The binder covers a patch of helices and neighbouring loops on a bacterial PadR-family transcription regulator domain. This surface mixes nonpolar and aromatic side chains with positively charged ones. All structures and binding effects described here come from computation, and none has been measured.

Target sequence: MDLLTRMEELLLLSVWRLQEDAYGLEIRQHLSELLGKDFSVGSVYVPLKRLKKRGYLTTWDSDPTDERGGRSKRFFKLTSKGVNALQQVKTVQEQTWSDLPDLGLEWYPSKATLT

Starting binder sequence: SGLEEALEEAVKLVEELKENGEEFEKVKVLDIFDEEELKVLKDMYENGLDYDYFKKKYGLSKEEFLEKAVDLLISAYMGTGDDEAFDKLMELIN

Computed backbone of the complex, before any changes:
Amino acid sequence: MDLLTRMEELLLLSVWRLQEDAYGLEIRQHLSELLGKDFSVGSVYVPLKRLKKRGYLTTWDSDPTDERGGRSKRFFKLTSKGVNALQQVKTVQEQTWSDLPDLGLEWYPSKATLT
Amino acid sequence: SGLEEALEEAVKLVEELKENGEEFEKVKVLDIFDEEELKVLKDMYENGLDYDYFKKKYGLSKEEFLEKAVDLLISAYMGTGDDEAFDKLMELIN
Repeated sequence: MDLLTRMEELLLLSVWRLQEDAYGLEIRQHLSELLGKDFSVGSVYVPLKRLKKRGYLTTWDSDPTDERGGRSKRFFKLTSKGVNALQQVKTVQEQTWSDLPDLGLEWYPSKATLT
Repeated sequence: SGLEEALEEAVKLVEELKENGEEFEKVKVLDIFDEEELKVLKDMYENGLDYDYFKKKYGLSKEEFLEKAVDLLISAYMGTGDDEAFDKLMELIN
């Protein structure tokens, strides 16, 4: 039973949410919006390639368009293995968050507001 | 640092691709870059990895320059489908 890294989970969920629009640039932009930061190409595409190699994703390439100078888009799609892996992560997360003890912690103001 | 070592590898790879007659369009990355990024990467491929030039022309910080140089390297390895080169890249940028 393989656990996904946090990044792998987010990428698979991004592919799922994007559906027919799940290609490199859109996935990258979706993660940037979700996490409020920019991602390098390598930080996105390298895990995507690994997820495909491990059987969590498949790809297909669309025909080029005029605006892309003849380049195709590579679309990603979840496999049954990918969906099952996401369900395992969700189950573990639900269990680990369940019934957490109260820590008795409160919001701490900034040091500048303490006297 | 991993990024500086990856820069050295990017320079070597770009030189090899040019010696083999490969144009930037064949140093291909799937549609993951926006148009502005592709412009910078093409300039790096065609004109070399000179930080002072890219700082002056595009306003890149050193970190942004190194990140884009690594992006060019990743683009080249992903375009070739070479799993061994990909593994080497991962060791460099660790």

The starting binder, our first baseline, lays a loop against target Gly24, Leu25, Arg28 and Val41, while its fourth and fifth helices meet target Tyr45, Val46 and Lys49.

## Design 1: Positions 32, 71 and 78

The binder receives aspartate in place of Ile32, tryptophan in place of Asp71 and aspartate in place of Met78. Computed binding goes down, and no reliable pose emerges. In the baseline, Ile32 nestles among target Gly24, Arg28, Val41, Val44 and Tyr45, Asp71 touches Val41, and Met78 meets Tyr45 and Lys49. Burying negative charges is probably costly, though the bulky tryptophan could also be responsible.

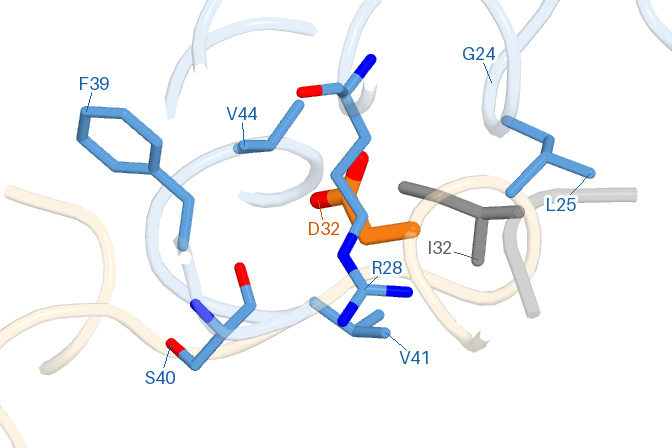
Aspartate in place of Ile32, overlaid on the earlier pose near target Gly24, Arg28 and Val41, with the old side chain gray, the new one orange and target residues blue. In every panel, a dashed line is a polar contact in that particular model; the text follows the consensus of the predictions, so the two can differ.

## Design 2: Positions 30, 31 and 33

Tyrosine in place of Leu30, histidine in place of Asp31 and alanine in place of Phe33 are together expected to hurt. Binder Leu30 has no stable contact to lose, but Asp31 touches target Tyr23 and Lys73 and shares a backbone hydrogen bond with Leu25, while Phe33 covers Val41. The new pose is uncertain, and the effects of these loop replacements cannot be separated.

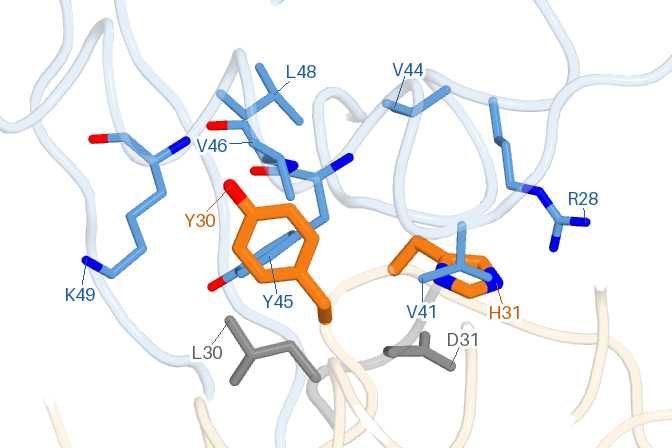
Histidine in place of Asp31 and tyrosine in place of Leu30, overlaid on the earlier pose, with target Arg28, Val41 and Tyr45 drawn.

## Design 3: Position 32

With leucine in place of Ile32, computed binding stays about level. Leucine keeps the backbone hydrogen bond to target Arg28 and the packing against Gly24, Val41 and Tyr45, but lets go of Val44. Binder Met78 also loses touch with target Lys49. The site seems to accept either of these equally sized nonpolar shapes, and the baseline stays.

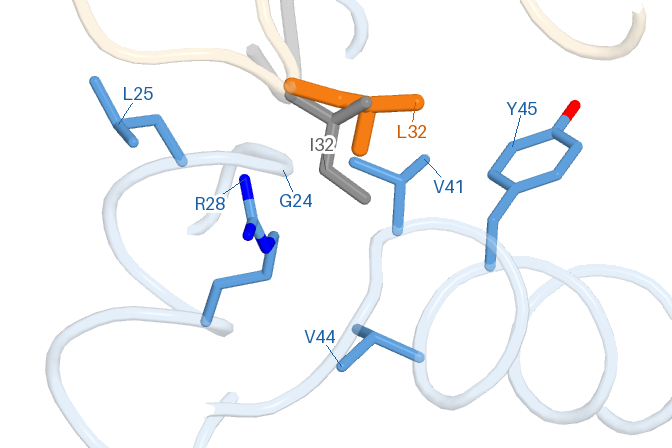
Leucine in place of Ile32, beside target Gly24, Val41, Val44 and Tyr45.

## Design 4: Position 31

Arginine in place of Asp31 is expected to hurt, and the binder can no longer be placed with confidence. This single replacement reverses a charge beside target Lys73. Repulsion is a plausible cause, and the longer side chain might also disturb the backbone pairing with target Leu25.

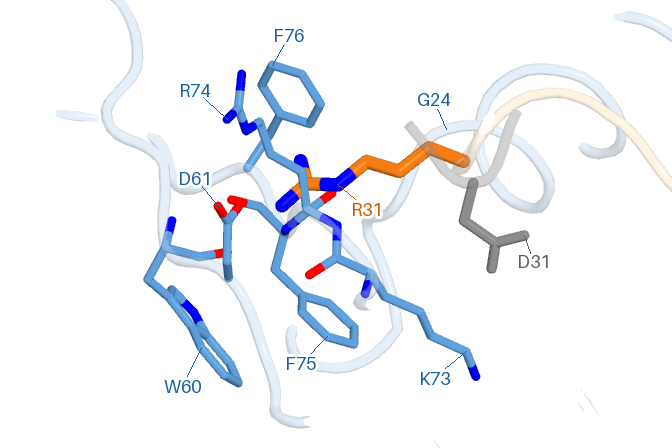
Arginine in place of Asp31, overlaid on the earlier pose near target Gly24, Lys73 and Arg74.

## Design 5: Position 74

Computed binding goes down with asparagine in place of Ile74, leaving no dependable pose. The isoleucine, in the binder's fourth helix, only grazes target Gly42, so direct contact explains little. Asparagine is polar and less suited to helices, and may weaken the binder's own structure.

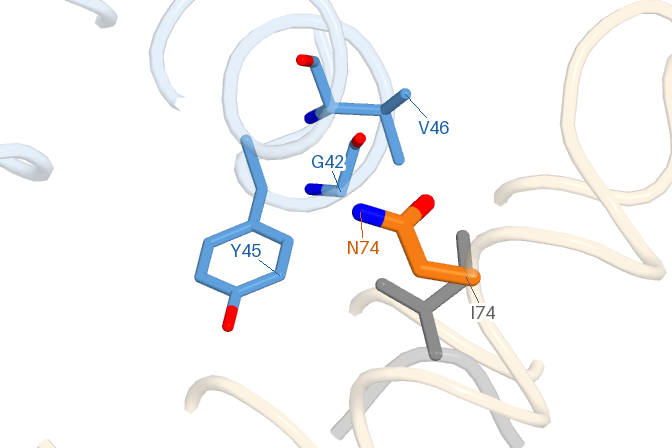
Asparagine in place of Ile74, near target Gly42, Tyr45 and Val46.

## Design 6: Positions 23 and 76

Serine in place of Glu23 and tyrosine in place of Ala76 are expected to help, and this design becomes the baseline. Neither the loop position nor the fourth-helix position touches the target consistently, before or after. Elsewhere, binder Phe86 gains contact with target Tyr45, while Met78 loses Lys49. The benefit may be indirect, perhaps a small adjustment of the binder's helices.

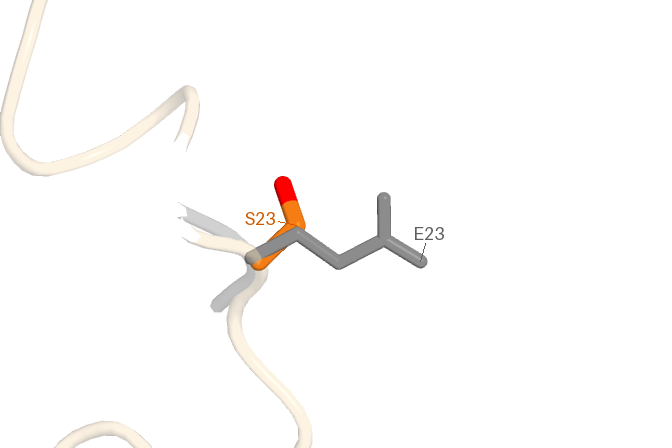
Serine in place of Glu23, with the earlier binder overlaid on the new pose and no target residue near enough to draw.

## Design 7: Positions 30 and 83

With lysine in place of Leu30 and glutamate in place of Asp83, computed binding goes down. In the current baseline, Leu30 rests against target Ser72 and Arg74; lysine finds no lasting partner there, possibly because of like charges. In the fifth helix, the salt bridge from Asp83 to target Lys49 dwindles to a faint contact, although glutamate has the same charge. Either loss could matter.

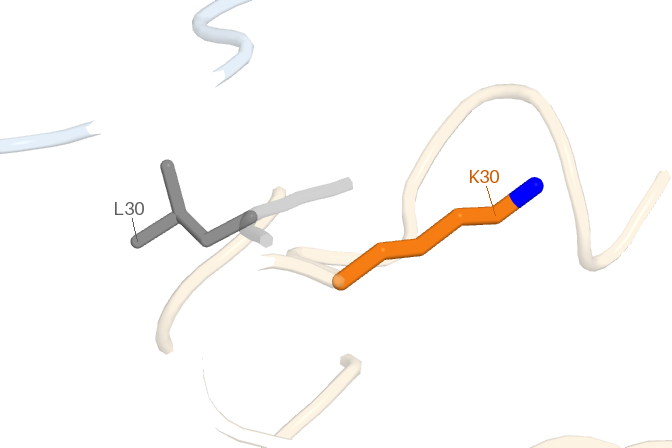
Lysine in place of Leu30, with the earlier binder overlaid on the new pose and no target residue within drawing range.

## Design 8: Positions 28, 37 and 78

Next come tyrosine in place of Lys28, phenylalanine in place of Glu37 and isoleucine in place of Met78. Computed binding goes down sharply, without a trustworthy pose. Binder Lys28 has no regular partner in the baseline, but Glu37, in the second helix, forms a salt bridge with target Arg28 that phenylalanine cannot make. Branched isoleucine may also fit target Tyr45 less well than flexible methionine.

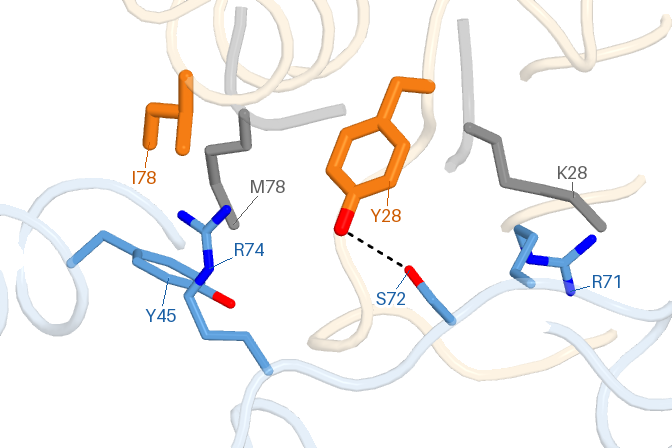
Isoleucine in place of Met78 and tyrosine in place of Lys28, with target Tyr45, Arg71, Ser72 and Arg74.

## Design 9: Positions 32, 86 and 87

Arginine in place of Ile32, tyrosine in place of Phe86 and glycine in place of Asp87 are expected to hurt badly. No convincing pose remains, and each replacement is suspect. Arginine brings a positive charge beside target Arg28. Tyrosine adds a hydroxyl where Phe86 lies against target Tyr45, Val46 and Lys49. Glycine removes the salt bridge from Asp87 to Lys49 and may loosen the fifth helix.

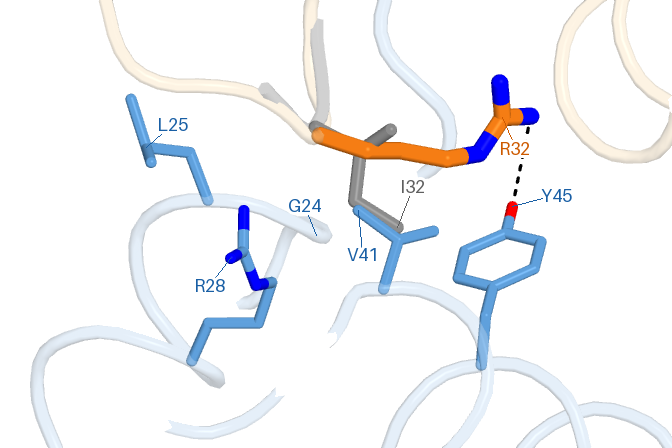
Arginine in place of Ile32, among target Gly24, Arg28, Val41 and Tyr45.

## Design 10: Positions 29, 32 and 33

The binder's loop takes glycine in place of Val29, asparagine in place of Ile32 and serine in place of Phe33. Computed binding goes up, and all three carry forward into a new baseline.

Asn32 keeps the backbone hydrogen bond to target Arg28 and the contact with Val41, but leaves Gly24 and Tyr45. Ser33 trades packing on Val41 for a backbone hydrogen bond to target Arg71, which Gly29 only brushes, as valine did. Binder Asp31 and Leu38 now also reach Arg71, while Asp83 loses its salt bridge to Lys49. The new hold on Arg71 may outweigh the losses, though no single replacement can claim the gain.

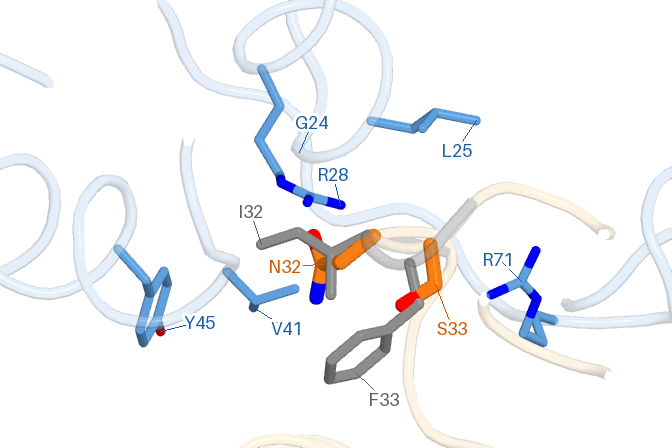
Asparagine in place of Ile32 and serine in place of Phe33, with target Arg28, Val41, Tyr45 and Arg71.

## Design 11: Positions 16, 30 and 33

Lysine in place of Glu16, phenylalanine in place of Leu30 and phenylalanine in place of Ser33 leave computed binding essentially unchanged, so the baseline is kept. Position 16, in the first helix, stays clear of the target. Phe30 adds target Asp61 and Lys73 to leucine's partners, Phe33 regains Val41 while keeping the bond to Arg71, and binder Glu35 forms a salt bridge with Arg71. More contacts do not necessarily mean stronger predicted binding.

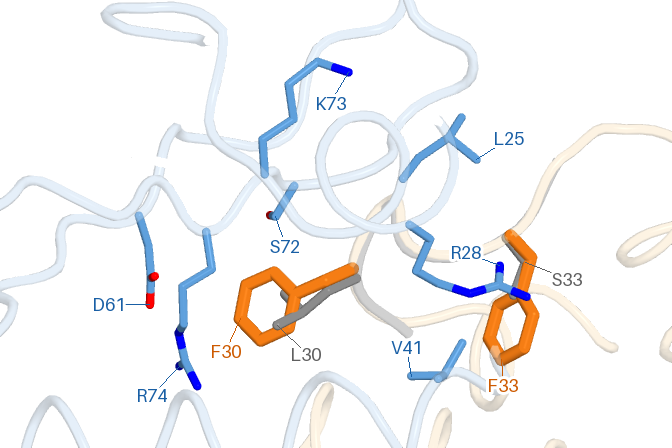
Phenylalanine in place of both Leu30 and Ser33, near target Val41, Asp61, Ser72, Lys73 and Arg74.

## Design 12: Positions 30 and 32

Computed binding goes down steeply with lysine in place of Leu30 and valine in place of Asn32. The pose becomes unreliable, putting in doubt the contacts of position 30 with target Ser72 and Arg74, and of position 32 with Arg28 and Val41. As in Design 7, lysine may be unwelcome beside a positive patch, but it again has a companion that could share the blame.

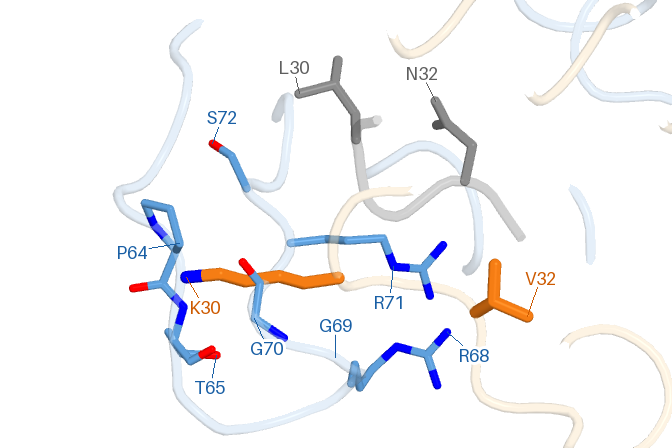
Lysine in place of Leu30 and valine in place of Asn32, overlaid on the earlier pose, with target Arg68, Arg71 and Ser72 drawn.

## Design 13: Position 87

Serine in place of Asp87 is expected to hurt greatly, and yields no credible pose. Short, neutral serine cannot maintain the salt bridge to target Lys49. Since binder Asp83 no longer pairs with that lysine in this baseline, the fifth helix may depend especially on Asp87.

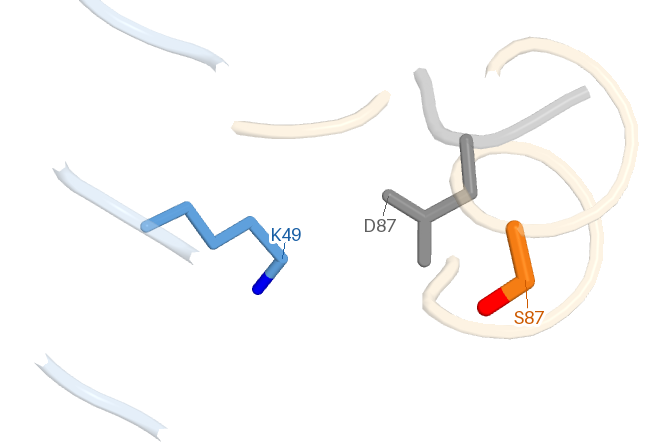
Serine in place of Asp87, beside target Lys49.

## Design 14: Position 33

With isoleucine in place of Ser33, computed binding goes down by a wide margin. The backbone hydrogen bond from this position to target Arg71 disappears, and isoleucine merely skims Leu25, Arg28 and Val41. The binder shifts: its Glu25 bonds to target Arg71 and its Asp71 touches Val41, but Lys28 leaves Arg71 and Leu30 leaves Ser72 and Arg74. Serine and phenylalanine both permit the lost bond, so isoleucine's branching next to the backbone may be the obstacle.

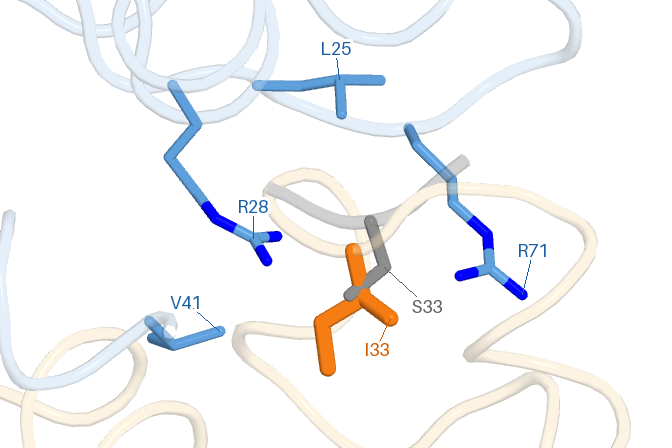
Isoleucine in place of Ser33, with target Leu25, Arg28, Val41 and Arg71.

## Design 15: Positions 32, 33 and 38

Isoleucine in place of Asn32, phenylalanine in place of Ser33 and isoleucine in place of Leu38 are expected to help, giving a new baseline. Ile32 recovers target Gly24 and Tyr45 while retaining Val41 and the bond to Arg28. Phe33 covers Val41 and keeps the backbone bond to Arg71, and Ile38, in the second helix, touches Arg71 as leucine did. The design appears to combine the original nonpolar packing with the newer hold on Arg71.

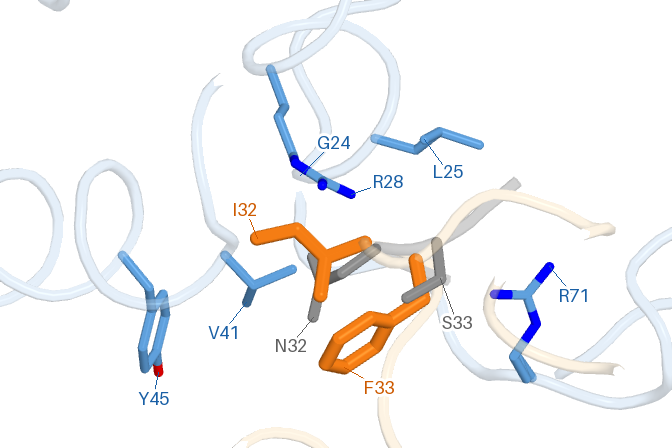
Isoleucine in place of Asn32 and phenylalanine in place of Ser33, near target Gly24, Val41, Tyr45 and Arg71.

## Design 16: Position 28

Computed binding goes up with phenylalanine in place of Lys28, and the replacement is kept. The lysine touches target Gly69 and Arg71 and hydrogen-bonds to the Gly69 backbone, whereas phenylalanine makes no persistent contact. Binder Leu30 moves from target Ser72 and Arg74 to Arg71, Asp31 leaves Arg68 and bonds to the Arg74 backbone, and Ile32 reaches Val44. Removing a positive charge near Arg71 may let the loop settle better.

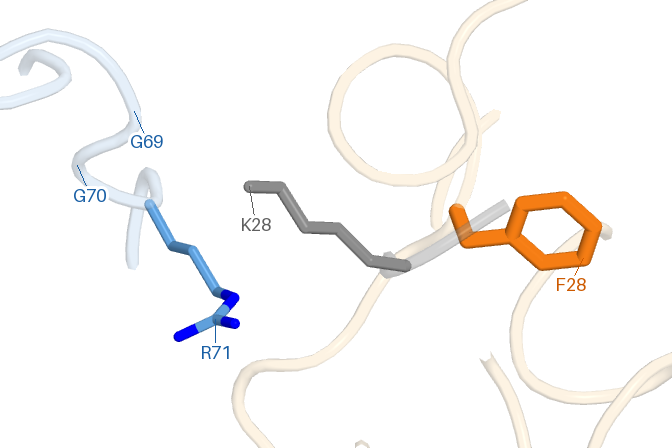
Phenylalanine in place of Lys28, with target Gly69, Gly70 and Arg71.

## What the target wants

Design 16 is the best overall, with a confidently modelled interface and predicted binding far above the start. It differs from the starting binder by Ser23, Phe28, Gly29, Ile38 and Tyr76.

Final binder sequence: SGLEEALEEAVKLVEELKENGESFEKVFGLDIFDEEEIKVLKDMYENGLDYDYFKKKYGLSKEEFLEKAVDLLISYYMGTGDDEAFDKLMELIN

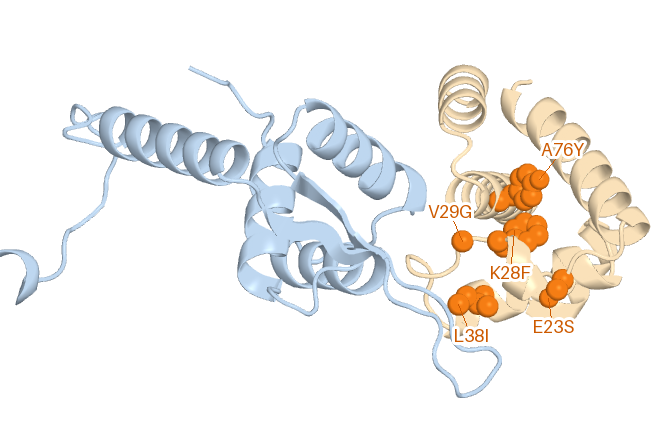
The whole final complex, with the target pale blue, the binder pale orange and side chains that differ from the start as orange spheres.

The predictions favor a binder loop that combines backbone hydrogen bonds with nonpolar packing. Asp31 bonds to the backbone of target Leu25 and Arg74 and lies beside Lys73. Ile32 bonds to Arg28 and fits against Gly24, Val41 and Val44, although leucine and, in one combination, asparagine are tolerated. Phe33 covers Val41, and uncharged Leu30 rests on Arg71.

They also favor acidic partners for the target's positive charges: binder Glu35 for Arg71, Glu37 for Arg28, and Asp83 and especially Asp87 for Lys49. Nonpolar Met78, Phe86 and Met90 complete the interface over target Tyr45 and Val46.

Single replacements argue against arginine at binder position 31, isoleucine at 33, asparagine at 74 and serine at 87, and prefer phenylalanine to lysine at 28. Combined replacements suggest, less firmly, avoiding lysine at 30 and either charge at 32.